The target, a cobalamin synthesis CobW domain protein from Marinomonas mediterranea: MKSEVLKIDAYIPSKPAAFSLSHHAGNIRSYCLVFDELLPEESFAYWLELMSTMRAENILRIKGIIEFKEKPDTPVIIHGVQQVVHPFVPMPEWPSEDTRSRLVVIGENLNGSEITVTFERYVGVRASLL

The starting design, a 73-residue minibinder: DIEDFFELLDKFFDKLLPLFKKVFPKKLDKKTYEKIKKGVKKRDPKGFLELMREIRKDPHARKKFEEIRKSLR

In silico complex, binder last:
């Protein structure tokens, strides 16, 4: 069951500016990850950079709101388009009552198990893929 | 297929390290260069993140880095 709590797009007001592909809309998938614990910041940043580098041609967008172990009570916006991952942007508060960290990876021909297995390997936190 | 990702990543680092001087311009100070190279060689997350930070500052470095990455496809 897909729950309303997993609609990260509603809580992260972000759109690709003039984002355009020559075609391929039918093979684009979103992978929504939800985490029941705080994330280690350096390991997360490493995973994010590796995925953005090694799957640059496949990943179209990464969006997230994450709370790190190192900075409790301070959610940050994760924002990446194609090969560019923007600096993490602190938020003064959570946009809703759901304070679980969430990450949406939008990609073409991207393997969902590759996302979850690599995340668990490098970050050490299990993710629920919805 | 997950083994393909880790295999690709290993090949990427193996190709990056001998070409490290081509990625970094001569103008980057030697101390910073060696620190980053050592961290990347050890697969240390901090080293790789520092590398990416420096690459983003330099269009030449970005171009060379992309050439290495694309050569693995």

The site was mostly helical, with target Y46, L50, M51, M54, V117 and Y122 offering hydrophobic surface among charged residues such as E42, E49, R55, E57, E114 and R121. The binder met it with helices 1, 3 and 4 and its C-terminal residue. Every structure here was predicted, and every binding verdict was computed from those models rather than measured. Each design was made from the best one so far, which I'll call the parent sequence.

Versus the starting design, the R73N variant was predicted to be the weaker binder. The binder's terminal arginine had lain against target E57 and formed a salt bridge with it. Asparagine is shorter and neutral, so losing that pairing was a plausible cause, although the variant could not be placed reliably on the target.

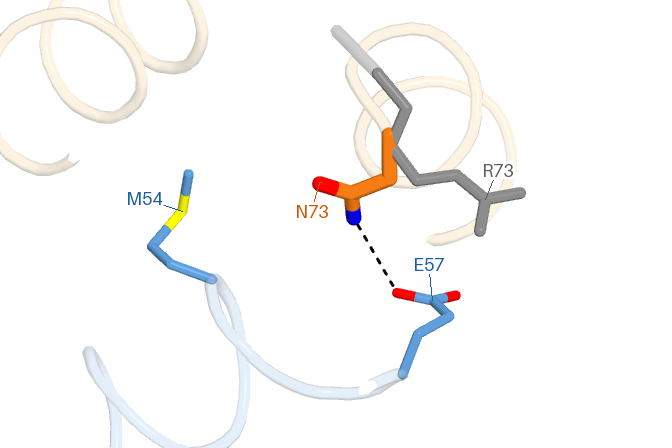
R73N near target M54 and E57, with the old side chain gray, the new one orange and target residues blue. These views use one predicted model apiece and draw its polar contacts as dashes; the text goes by what most predictions agree on, which may be fewer bonds.

For F5Y+F13I+R43F, the computed call was much worse. Binder F5, in helix 1, had nestled among target M51, M54, R55, E114 and T118, whereas F13 only grazed target Y46 and L50, and loop residue R43 only grazed Y46. An added hydroxyl may have been hard to accommodate at position 5, but with no dependable model and three substitutions together, none could be singled out.

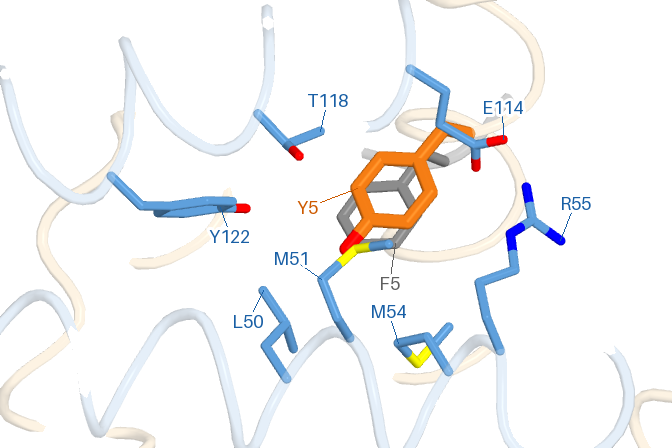
F5Y among target L50, M51, M54, R55, E114, T118 and Y122.

The predicted verdict on K46S was sharply reduced binding. Binder K46, in helix 3, had made only glancing contact with target E42, and the variant had no well-defined binding mode. Lysine may have supplied some attraction to that glutamate, but the contacts did not explain so large a drop.

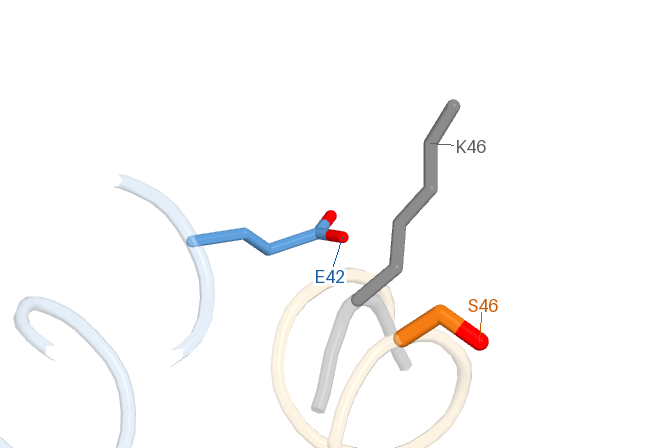
K46S beside target E42.

The binder with D44T+P45A+E67R was expected to bind more avidly than the parent sequence. In helix 3, the new alanine kept the proline's contact with target Y46 and added E42, while positions 44 and 67 had no consistent target contact before or after. Elsewhere, binder F12 gained target T53 and binder L9 lost L50. Removing two acidic side chains may have suited this glutamate-rich site, though no substitution was tested alone. All three were carried forward.

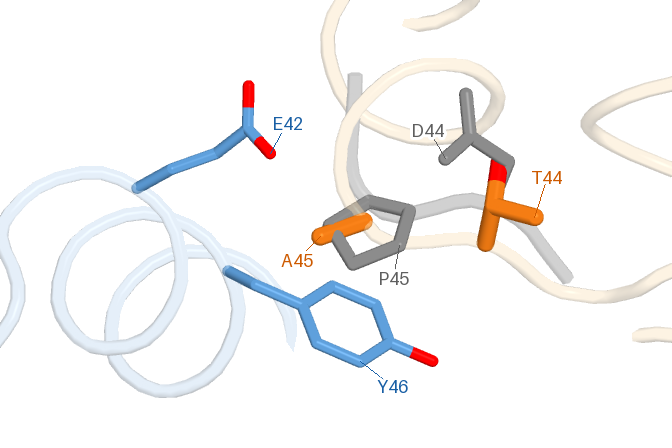
P45A and D44T with target E42 and Y46.

F5N severely impaired predicted binding. It replaced the ring lying against target M51, M54, R55, E114 and T118 with a small polar amide, and no convincing complex emerged. As a lone substitution, it suggested that this pocket needed hydrophobic bulk.

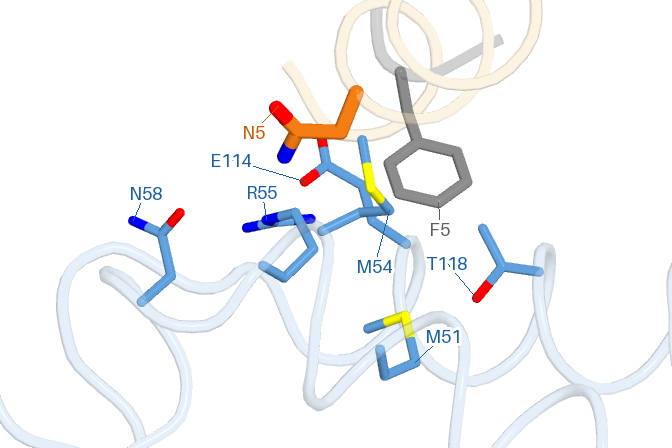
F5N among target M51, M54, R55, N58, E114 and T118.

Compared with the parent sequence, K46L was modelled as the weaker binder. Leucine brushed target E42 much as lysine had, but binder D1 lost a hydrogen bond to target N111, and F5 lost contact with target M51. Together with K46S, this pointed to a use for the positive charge, even with little direct contact.

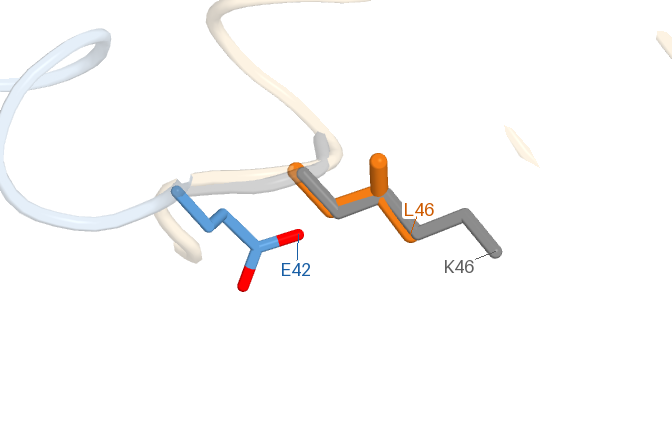
K46L beside target E42.

On F5P+R43Q+R73G, the prediction was much worse. Binder R43 and R73 were only marginally in touch with target Y46 and E57, respectively, in this parent sequence, while F5 was well packed. Proline removes that ring and tends to disturb helices, making it a reasonable suspect, but there was no trustworthy structure to check.

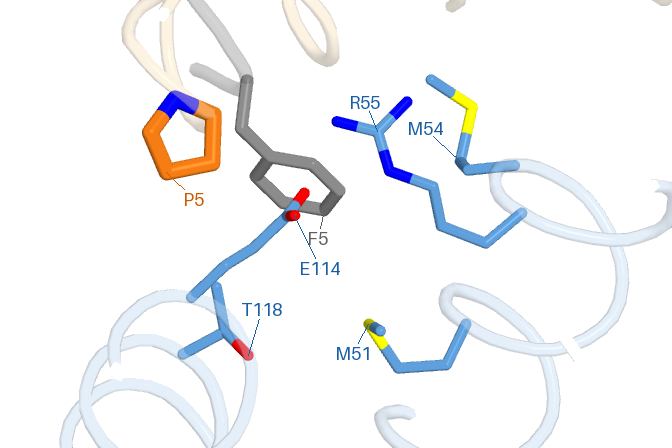
F5P with target M51, M54, R55, E114 and T118.

The computed verdict on I2V+F5P+R73Y was reduced binding. The binder shifted: V2 kept target E114 but lost V117, P5 met target L50, M51 and R55, and Y73 hydrogen-bonded to the backbone of target M54. New contacts included a salt bridge from binder D4 to target R121, while losses included binder L9 on target M54 and F12 on T53. The rearrangement apparently did not make up for the original packing.

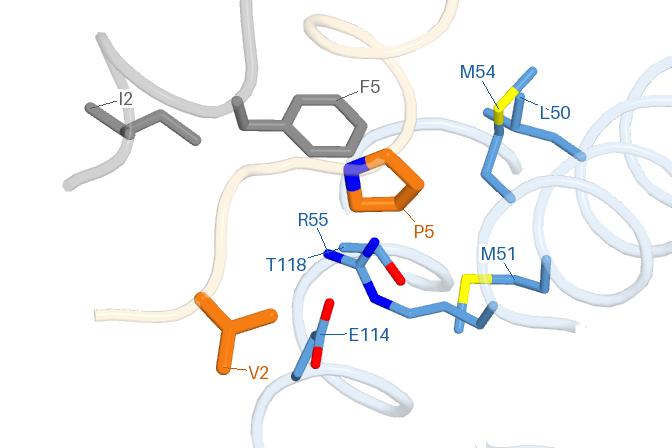
F5P and I2V near target L50, M51, M54, R55, E114 and T118, with the old binder laid onto the new pose.

With R73M, the binder was predicted to hold the target more tightly. Arginine had by now only skimmed target E57, whereas methionine packed against M54. A flexible nonpolar side chain probably gained more from that hydrophobic surface than arginine did from a marginal charge pair. R73M joined the parent sequence.

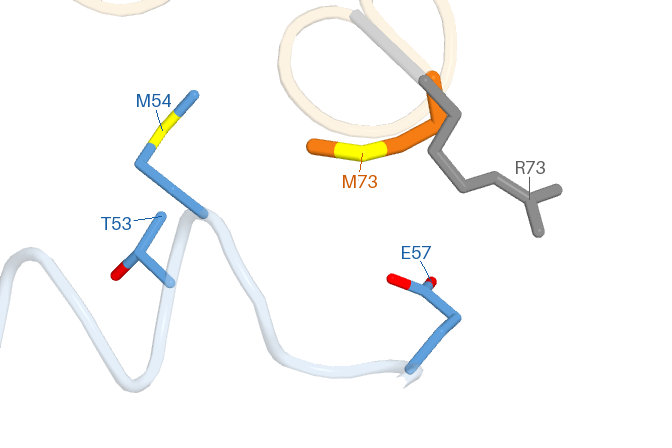
R73M near target T53, M54 and E57.

M73N weakened binding in the model. The contact with target M54 disappeared, and asparagine found no lasting partner, supporting the idea that nonpolar packing was what methionine had contributed.

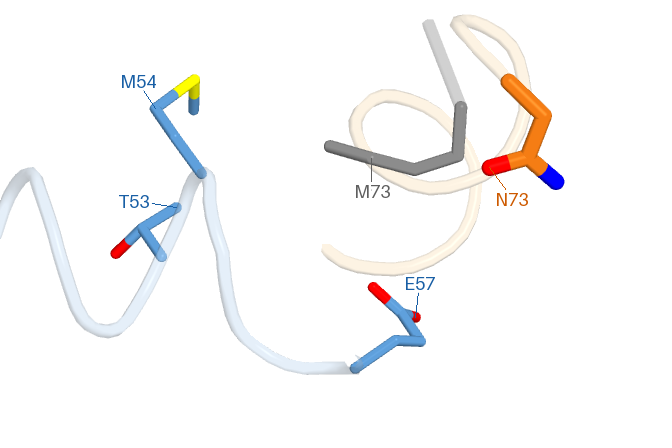
M73N near target T53, M54 and E57.

Against the parent sequence, M52K+R56K+M73H came out as the weaker predicted binder. In helix 3, K52 traded methionine's packing on target E49 for a salt bridge to it and a hydrogen bond to T53, while K56 kept the existing bridge to E49. H73 exchanged packing on target M54 for a hydrogen bond to its backbone. Polar groups must shed water to pair up, which may be why the added bonds brought no net gain.

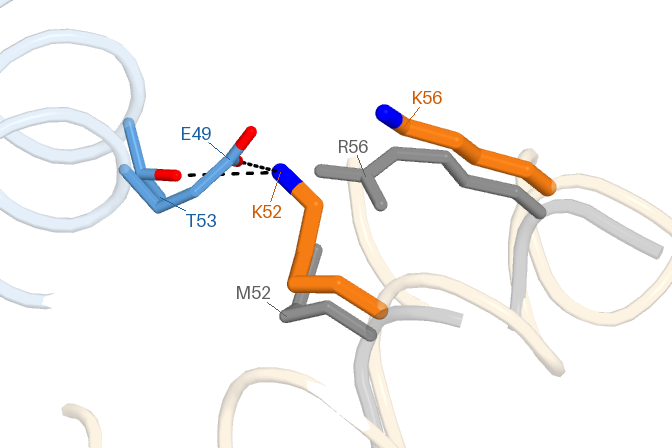
M52K and R56K with target E49 and T53.

For F6L+K46M+R56M, the modelled call was much worse. Binder F6 had covered target V117, T118, R121 and Y122, K46 had sat near target E42, and R56 had paired with E49. The variant's placement was uncertain, so the cause could have been the smaller side chain at 6, the lost positive charges, or both.

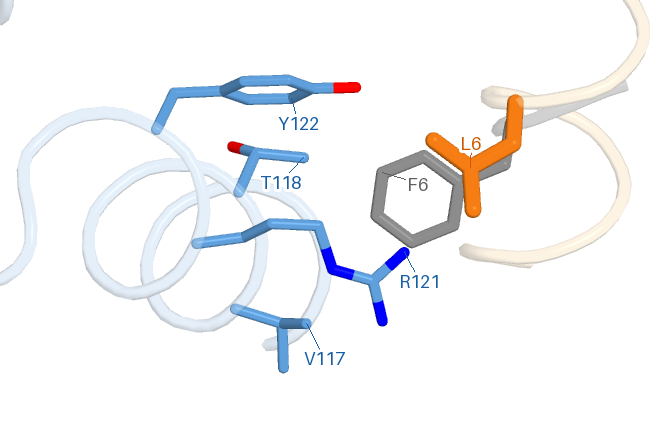
F6L against target V117, T118, R121 and Y122.

The verdict on L9I+F12A+F48L was greatly reduced predicted binding. Binder L9 had rested on target L50 and M54, F12 on M54, and F48 on Y46, E49 and L50. No reliable arrangement was found for the variant. Removing two rings may have hollowed out the hydrophobic interface, though this design could not separate the three effects.

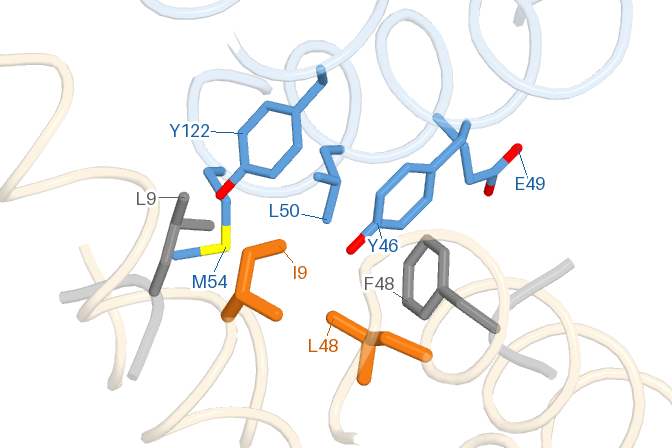
F48L and L9I near target Y46, E49, L50, M54 and Y122, with the variant laid onto the earlier design's pose.

The binder with L9I alone was expected to bind more avidly than the parent sequence. Isoleucine kept target L50 and M54, and neighbouring binder F12 now reached L50 too, so the different branching seemed to improve the fit of helix 1. L9I was kept. That cast suspicion on F12A, F48L or both in the previous design.

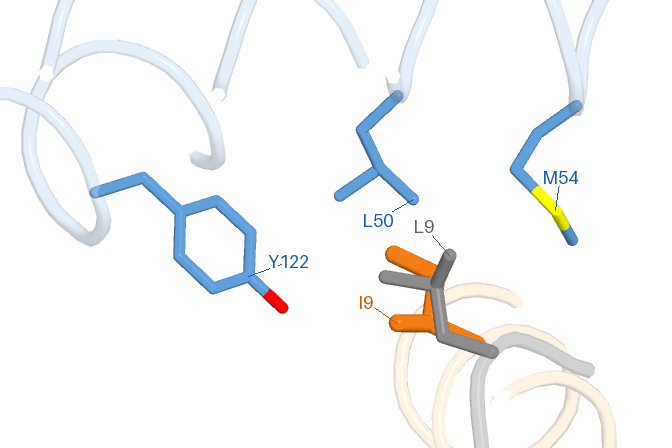
L9I with target L50, M54 and Y122.

F5K+F12L+R56K badly impaired computed binding. K5 still touched target R55 and E114, but lost M51, M54 and T118 and brought a positive charge close to R55. L12 retained only target M54, giving up L50 and T53, while K56 preserved the bridge to E49. Binder I9 also swapped target M54 for Y122, and F13 lost L50. Charge repulsion and thinner hydrophobic packing were both plausible contributors.

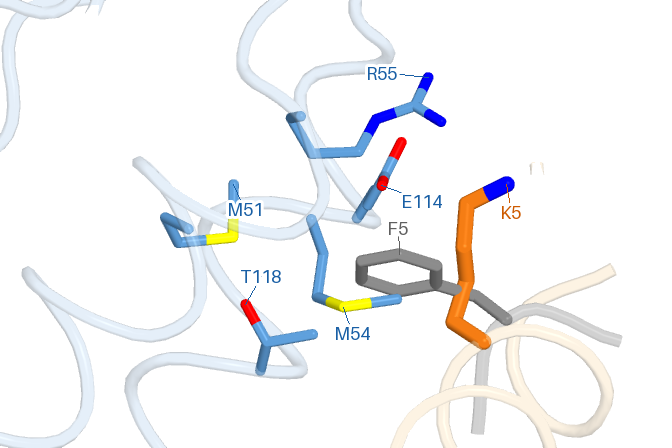
F5K among target M51, M54, R55, E114 and T118.

Versus the parent sequence, I9Q was predicted to bind less well. Glutamine stayed against target L50 and M54 and added hydrogen bonds to Y46 and Y122. However, binder F12 lost target L50 and M54, and F6 lost V117. The new bonds apparently did not repay the cost of putting an amide in a hydrophobic patch and unsettling its neighbours.

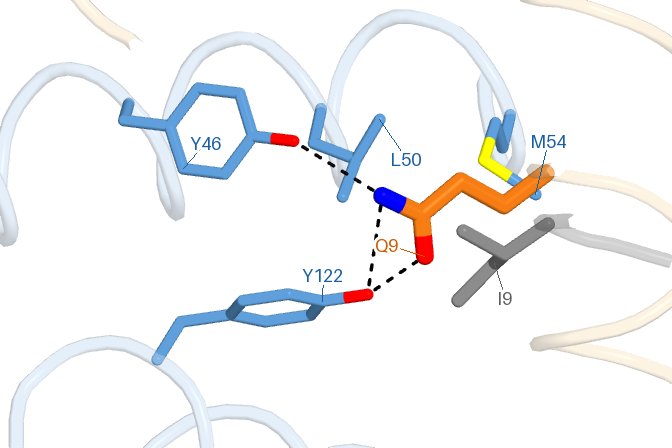
I9Q with target Y46, L50, M54 and Y122.

For L49P, the computed call was far worse. Binder L49 had spanned target A45, Y46 and E49; proline reached only Y46, and binder F12 lost target L50. Lacking a backbone NH, proline may also have strained helix 3.

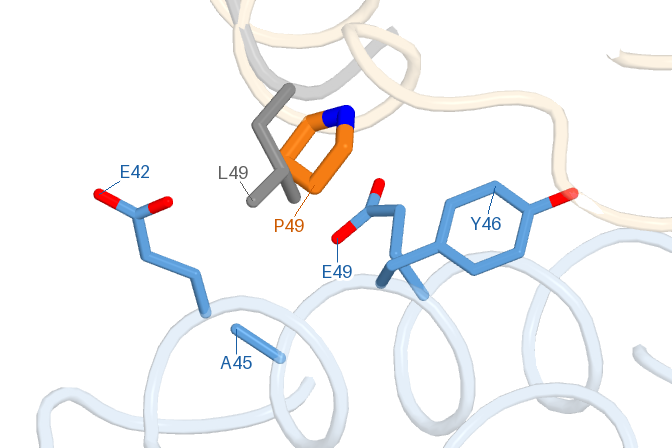
L49P near target E42, A45, Y46 and E49.

The predicted verdict on M73V was essentially unchanged binding. In this parent sequence, methionine only brushed target M54 and E57. Valine packed on M54, and binder A45 regained target E42, without a clear benefit. Either nonpolar side chain seemed acceptable at the terminus, and M73 stayed.

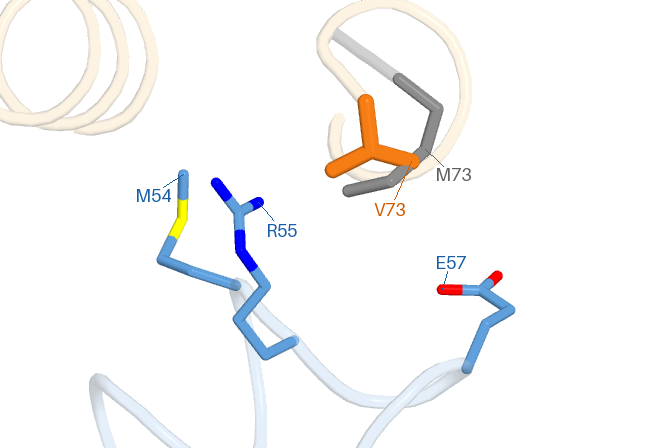
M73V near target M54, R55 and E57.

The binder with L49W was expected to bind far less avidly than the parent sequence. Tryptophan kept target Y46 and E49 but lost target A45. Helix 3 picked up other contacts, including binder F48 on target T53, while in helix 1, I9 and F12 lost target L50 and F13 lost Y46. The bulky ring may have tilted the binder at the expense of helix 1.

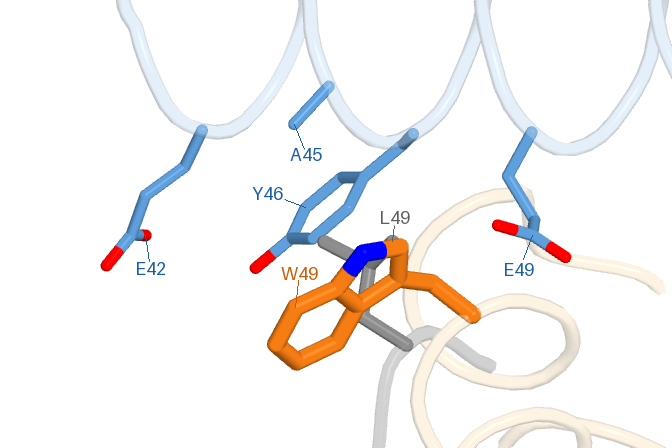
L49W near target E42, A45, Y46 and E49.

The best design overall carried L9I+D44T+P45A+E67R+R73M. It had a confidently modelled interface and was predicted to bind far better than the start.

Its sequence: DIEDFFELIDKFFDKLLPLFKKVFPKKLDKKTYEKIKKGVKKRTAKGFLELMREIRKDPHARKKFERIRKSLM

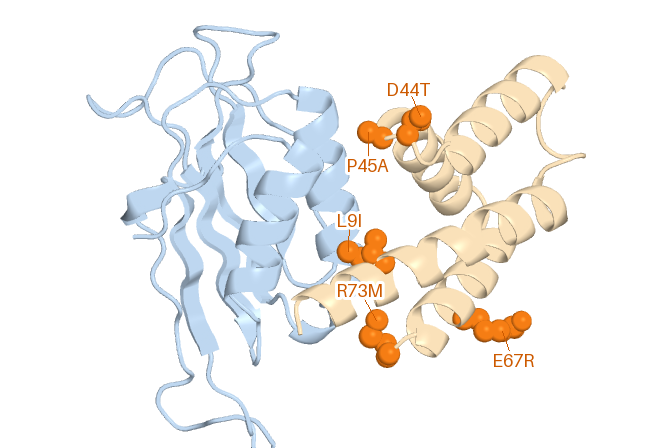
The final complex, with the target pale blue, the binder pale orange and side chains that differ from the start as orange spheres.

For this target, the predictions favored a broad hydrophobic face on binder helix 1: phenylalanine at 5 in the pocket by target M51 and M54, F6 against target T118 and Y122, and isoleucine at 9 with F12 over target L50 and M54, flanked by binder I2, L8 and F13. On helix 3, they favored F48 and a leucine-sized residue at 49 against target Y46, with lysine at 46 near target E42. Binder M52 and F65 packed on target E49 and T53, and binder R56 and R69 formed salt bridges to target E49 and E57, though none of these four was tested alone. Methionine or valine suited position 73, and T44, A45 and R67 helped as a group.

The predictions argued against polar residues or proline at binder position 5, glutamine at 9, proline or tryptophan at 49, asparagine at 73, and removing the lysine at 46. Combinations that shrank the interface phenylalanines also fared poorly, as did designs that gained hydrogen bonds or salt bridges while giving up hydrophobic packing.